Client: Which surface of the target does this minibinder cover?

Consultant: The target is YdaF, a putative bacterial ribosomal N-acetyltransferase. The binder covers one of its helices and the neighboring loops and strands. All structures and binding effects here are computed estimates, with no experiment behind them.

Client: These are the starting sequences.

Target: MVAVIETERLILREFRFDDVKDLYEYASNPNVGPNAGWTPHKNIQESESVLNMFMRADNLWAIVYKENHKVIGSIGLHPDILRSQIKDLKTRCLGYALSYDYWGMGIATEAVKAIQEYAFNVMKLDLLSVDHYPHNSRSMKVIEKCGFKKEGTLRKARLSYRNEPVDIVTYSLLKEEWKELNGR

Binder: PSKEYKELIELLKNDQQILINNGILTEEEAEEILEDVYENVKTAEELDEFIQDFVQLMVKFLTR

Co-folded model of the target and the binder:
């Protein structure tokens, strides 16, 4: 169960069983999943099964658009595999997906900034990481706008949705850097 | 094994089937994980913790 986070246009909350129609709508669009490493949902039954796991995750938020009450994406704070063995360092890896119909509205940036504040102020994290595929220029722009520092390109570090080795571009943001950016 | 332990095993198998259907986990990998659980995770409390960690880790691949 996650805390409810509210922004100007968004409510970030846990996934609910009633979200299945909205989930299928954005996750079946071929522009969404492949850019993030997963295949479009083929039917609503696939979305129902995936939703069952989402509802039990304590690290994943549904992105709800206030104006029409639709679930339009997801944002999560996942285990940071690179840093998981470091004692006393609290880290998470950021991931998000957004409905194709809501791209270009600054929504991803709004959601990421809200999650950054929660991660650093409430969860007391020391570092957030995030990555994108080299060709994913939209994610690159969101990540850079949110103050993440580029670390580099890890060659053949991930499997694509077609099971092919691909590069990833990695970033991180320290708690101290976040505080500086926000006048803290 | 307790009734709670058996119920949690079925939950894990269902979660694994979701991952198999989505190409994230193979049937062979799922069997290996289950064998390791039977060998190393003995109580319902331990298994509940394992499943929570498993879900937290694996949901990334379903939504990334």

How do they meet?

Consultant: The binder's first and third helices lie against the target helix carrying Met53, Phe54 and Arg56, and the binder's tail reaches toward target Arg158. Each candidate is compared with the baseline, the best design so far.

Client: What does mutating binder lysine 60 to tyrosine, in the third helix, do?

Consultant: Predicted binding is about unchanged. The lysine rests against target His78, near the like charge of Arg158. Tyrosine keeps His78, reaches Cys93 and hydrogen bonds to Asp131 and Arg158, while binder Leu57 picks up target Ile81. These extra contacts bring no clear gain, so lysine stays.

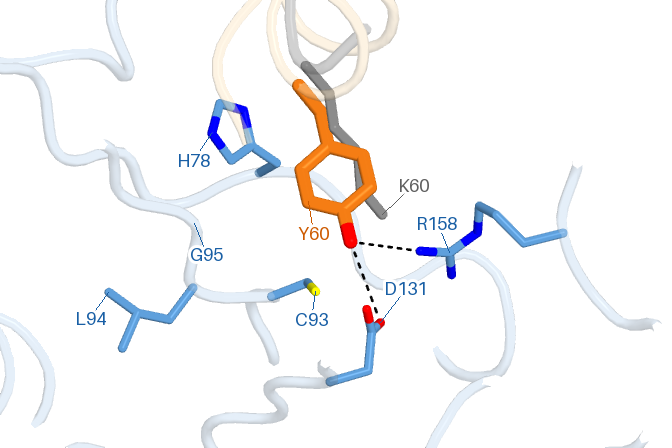
Lysine 60 to tyrosine near target His78, Asp131 and Arg158, with the old side chain gray, the new one orange and target residues blue. Only one of the repeated predictions is pictured each time, with dashes for its possible hydrogen bonds; the discussion ignores those that don't recur across predictions.

Client: And isoleucine 51 to arginine, in the same helix?

Consultant: That is predicted to weaken binding greatly. Isoleucine only grazes target Arg56, and the mutation puts another positive charge beside it. Repulsion is a likely cause, though losing a hydrophobic side chain may also unsettle the binder's own fold.

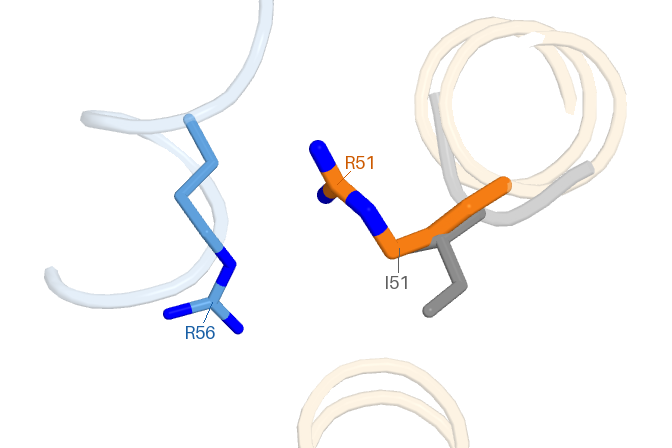
Isoleucine 51 to arginine, with target Arg56.

Client: What about aspartate 15 to glutamate, in the first helix?

Consultant: The predicted effect is negative. Aspartate touches target Met53 and forms a salt bridge with Arg56. Glutamate keeps the bridge but lies along Arg56 and leaves Met53, while binder Gln56 gains contact with target Asp58. The longer side chain may fit less well despite having the same charge.

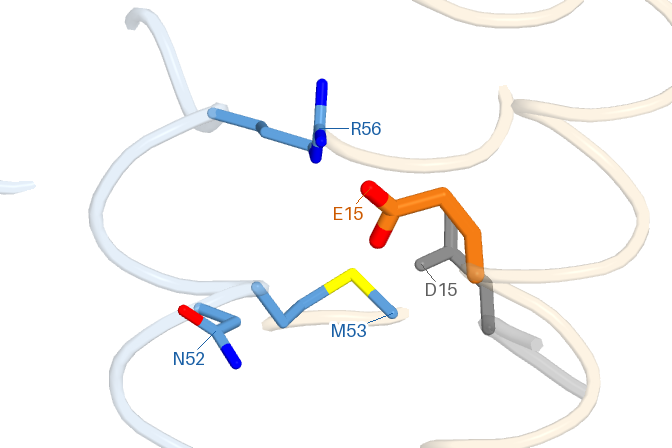
Aspartate 15 to glutamate, beside target Met53 and Arg56.

Client: How does valine 59 to tryptophan, in the third helix, fare?

Consultant: It is a far poorer predicted binder. Valine nestles against target Phe54 and Ala57. With tryptophan, the complex cannot be modeled reliably, so its contacts are unknown. The large ring system probably exceeds the available space.

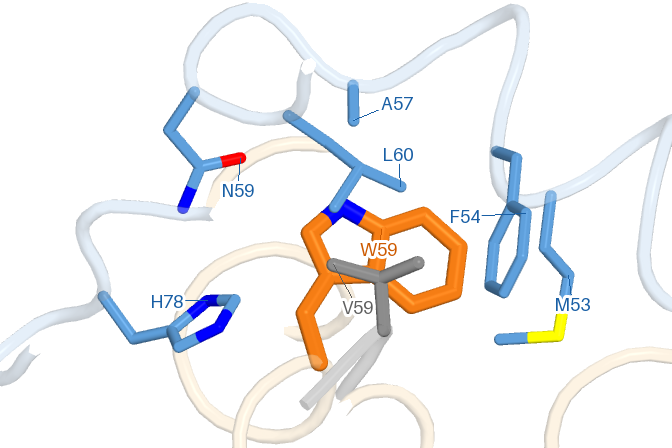
Valine 59 to tryptophan, with target Met53, Phe54 and Ala57.

Client: What happens with glutamine 56 to glutamate, a turn earlier?

Consultant: It is predicted to be tolerated, without displacing the baseline. Glutamine hydrogen bonds to target Asp58, makes a backbone hydrogen bond with Asn59 and touches Pro79. Glutamate keeps the Asn59 link and bonds to the Asp58 backbone, and binder Gln52 gains a bond to the target Arg56 backbone. Placing a negative charge beside Asp58 may offset those additions.

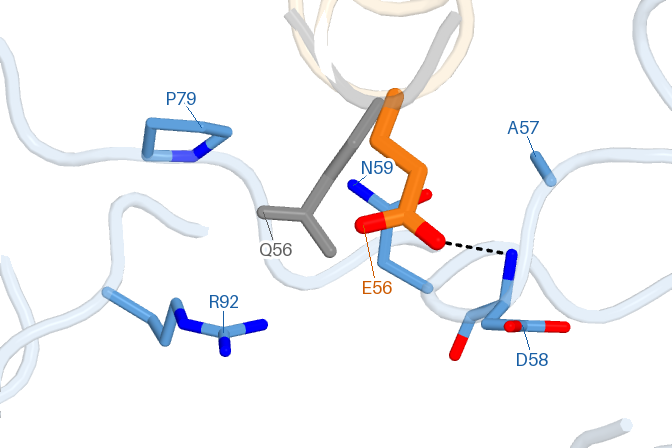
Glutamine 56 to glutamate, near target Asp58, Asn59 and Pro79.

Client: Back at position 60, what about lysine to threonine?

Consultant: The two are about level by the score. Threonine stays against target His78, adds a hydrogen bond to it and removes the positive charge near Arg158. That repulsion seems to cost little, and the baseline stands.

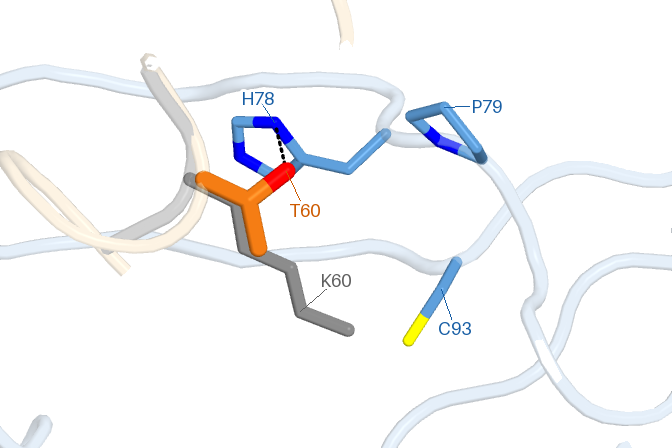
Lysine 60 to threonine, with target His78, Pro79 and Cys93.

Client: And threonine 63 to alanine, at the end of that helix?

Consultant: This is predicted to strengthen binding, and it becomes the baseline. Alanine gives up threonine's hydrogen bond to target Ser74 but retains the backbone bond with Trp38 and the contacts with Phe54 and Leu60. A small nonpolar side chain may suit this hydrophobic spot better, and alanine also favors helices.

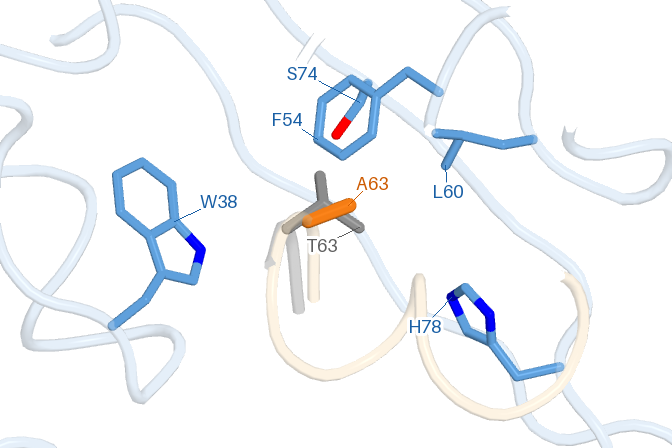
Threonine 63 to alanine, among target Trp38, Phe54, Leu60 and Ser74.

Client: What does glutamine 56 to asparagine do on that background?

Consultant: It is superior by the score and is carried forward with Ala63. Asparagine loses target Pro79 but hydrogen bonds to both the side chain and backbone of Asp58, keeping the Asn59 link. Binder Gln52 also bonds to the target Arg56 backbone, and binder Val59 reaches target Met53. The shorter amide seems to match this loop without bringing glutamate's charge.

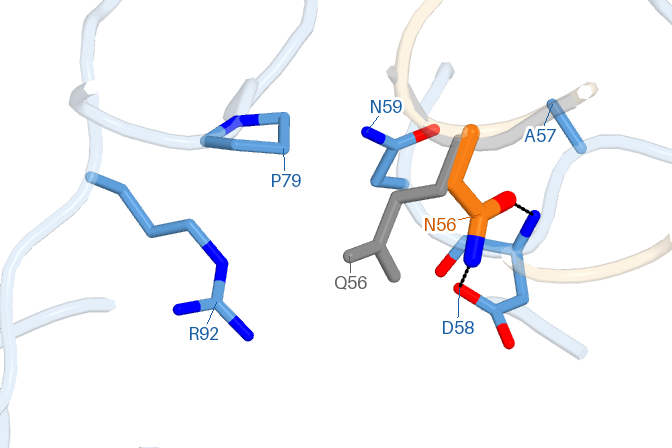
Glutamine 56 to asparagine, beside target Asp58, Asn59 and Pro79.

Client: How about arginine 64 to lysine, at the binder's tip?

Consultant: The mutation is predicted to be damaging. In this baseline, arginine touches target Ala36 and forms a salt bridge and a backbone hydrogen bond with Asp131, despite Arg158 being close. Lysine loses those links and only brushes the area around Trp38 and Tyr96, although binder Leu57 gains target Ile81. Arginine's reach and branched head probably matter beyond its charge.

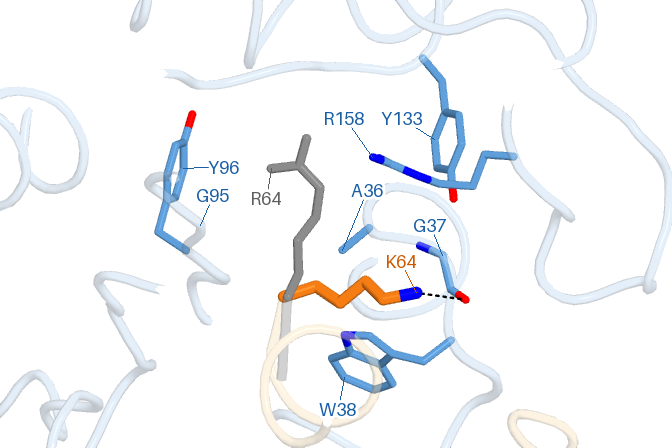
Arginine 64 to lysine, with target Ala36, Trp38, Tyr96 and Arg158.

Client: And asparagine 56 to methionine?

Consultant: That makes a poorer predicted binder. Methionine regains target Pro79 and keeps the backbone bond with Asn59, but the hydrogen bonds to Asp58 disappear, as does the one from binder Gln52 to target Arg56. Nonpolar contact apparently cannot replace that network, so asparagine stays.

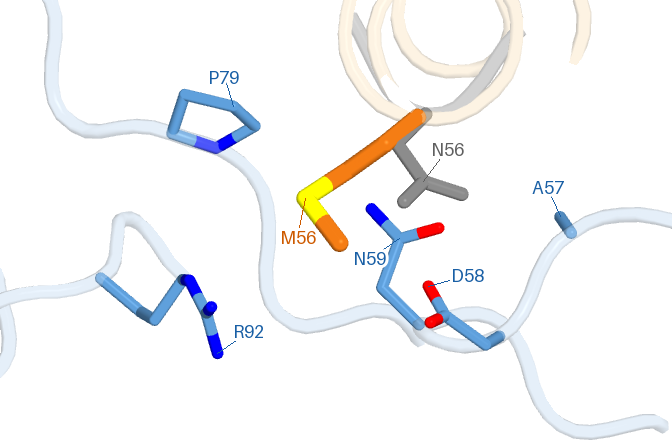
Asparagine 56 to methionine, near target Asp58, Asn59 and Pro79.

Client: What comes of lysine 60 to valine?

Consultant: The predicted effect is neutral, and lysine remains. Valine touches target His78 and takes away the charge near Arg158. Aromatic, polar and small hydrophobic replacements all perform much like lysine, suggesting a permissive position.

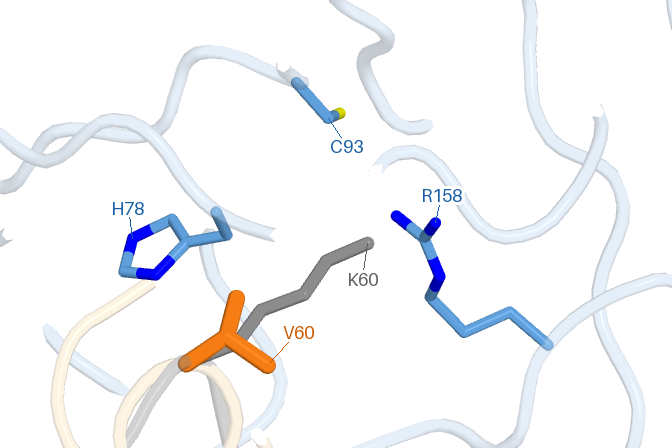
Lysine 60 to valine, with target His78, Cys93 and Arg158.

Client: In the first helix, what about leucine 11 to isoleucine?

Consultant: It is predicted to be tolerated, with no advantage over the baseline. Leucine lies against target Arg56, whereas isoleucine hardly reaches it. That contact probably contributes little.

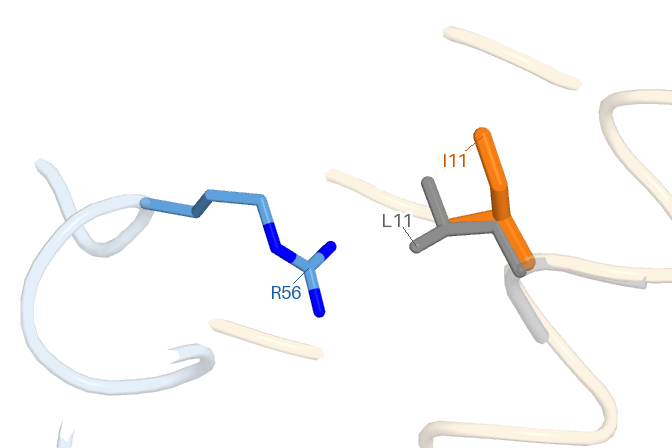
Leucine 11 to isoleucine, beside target Arg56.

Client: And asparagine 22 to lysine, farther along that helix?

Consultant: This is predicted to be advantageous, and it joins Ala63 and Asn56 in the baseline. Asparagine only skims target Glu46 and Val50. Lysine forms a salt bridge with Glu46 and hydrogen bonds to the side chain and backbone of Thr39. Its length and positive charge appear to engage partners that asparagine leaves unused.

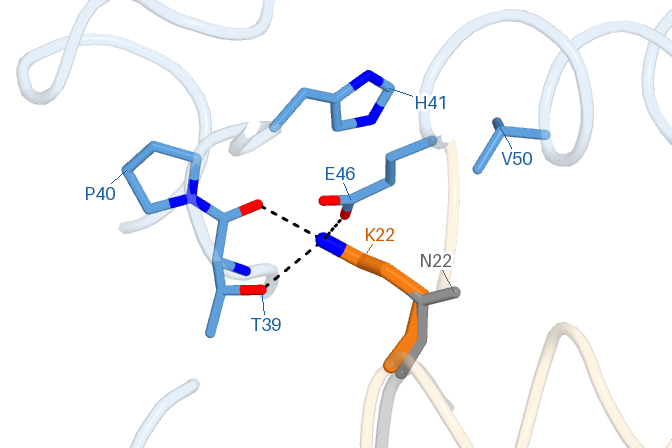
Asparagine 22 to lysine, with target Thr39, Glu46 and Val50.

Client: What does isoleucine 18 to leucine do, one turn back?

Consultant: Predicted binding hardly moves, so isoleucine is kept. Both residues touch target Ser49 and Met53, and leucine adds Val50. Meanwhile binder Leu19 loses target Met53, and binder Gly23 gains a backbone hydrogen bond with target Asn163. The gains and losses may roughly cancel.

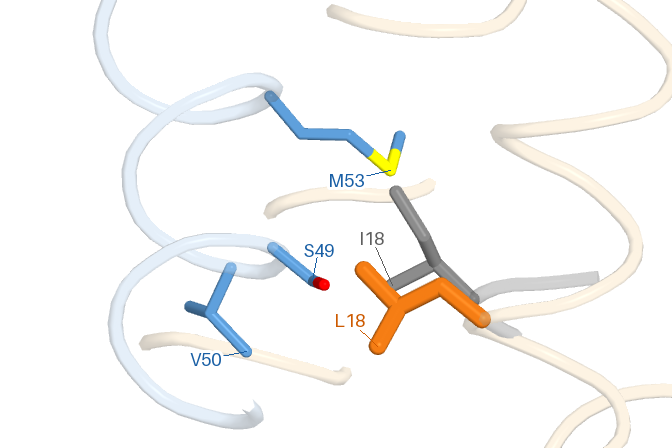
Isoleucine 18 to leucine, against target Ser49, Val50 and Met53.

Client: How does aspartate 15 to tyrosine fare?

Consultant: It is about even by the score and is not adopted. Tyrosine gives up the salt bridge to target Arg56 but rests against both Arg56 and Met53. Binder Asp48 now bridges to Arg56 and binder Gln52 hydrogen bonds to it, which may compensate. Binder Leu11 loses target Arg56, binder Val59 loses target Phe54, and binder Arg64 is no longer close to target Arg158. Unlike glutamate, tyrosine preserves the Met53 contact, which could explain why it is tolerated.

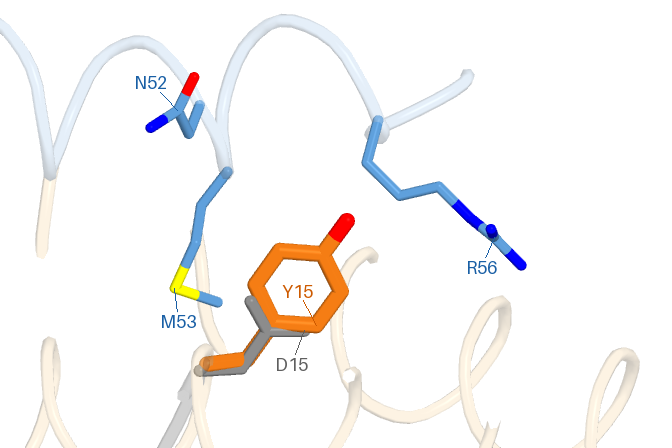
Aspartate 15 to tyrosine, with target Asn52, Met53 and Arg56.

Client: And isoleucine 18 to tyrosine?

Consultant: That is predicted to weaken binding. Tyrosine hydrogen bonds to target Glu46 and touches Ser49 and Val50, but loses isoleucine's contact with Met53. Binder Leu62 also loses target Val50. The ring seems to trade away useful hydrophobic contact that isoleucine and leucine both provide.

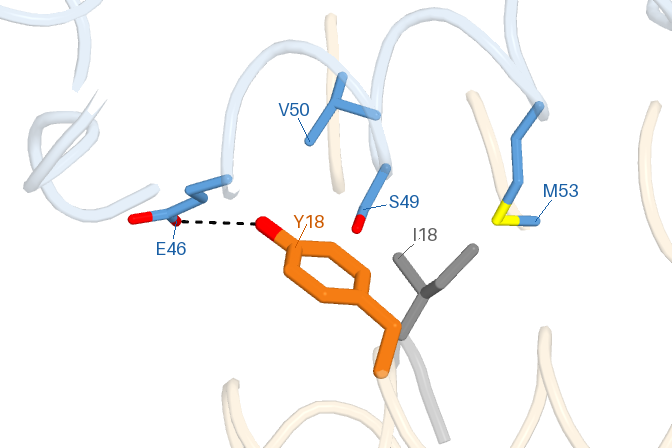
Isoleucine 18 to tyrosine, among target Glu46, Ser49, Val50 and Met53.

Client: Which design is best overall?

Consultant: The one combining threonine 63 to alanine, glutamine 56 to asparagine and asparagine 22 to lysine. It is a far better predicted binder than the start, and its interface is modeled with confidence.

Final binder: PSKEYKELIELLKNDQQILINKGILTEEEAEEILEDVYENVKTAEELDEFIQDFVNLMVKFLAR

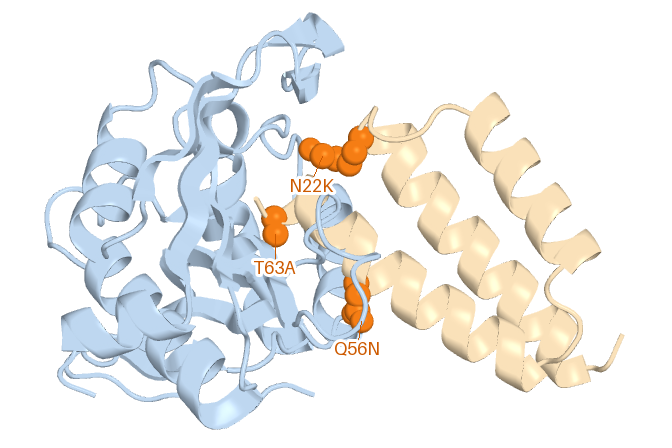
The final complex, with the target pale blue, the binder pale orange and side chains that differ from the start as orange spheres.

Client: So what does this target want from a binder?

Consultant: The predictions favor a close hydrophobic fit around target Met53 and Phe54, supplied by binder Ile18, Leu19, Val55, Val59, Leu62 and Ala63, although Leu19, Val55 and Leu62 are not varied here. They favor a medium aliphatic side chain at binder position 18, a compact one at 59 and a small nonpolar one at 63.

Around that core, they favor well-matched polar partners: binder Lys22 for target Glu46 and Thr39, binder Asn56 for target Asp58 and Asn59, and binder Arg64 for target Asp131. Binder Asp15 pairs with target Arg56, though tyrosine is predicted to serve about as well. Binder position 60 accepts varied chemistry, and 11 takes leucine or isoleucine.

The predictions argue most strongly against tryptophan at binder position 59 and arginine at 51, beside target Arg56. They also disfavor tyrosine at 18, methionine in place of asparagine at 56, and two swaps that keep the charge but alter the reach: glutamate at 15 and lysine at 64.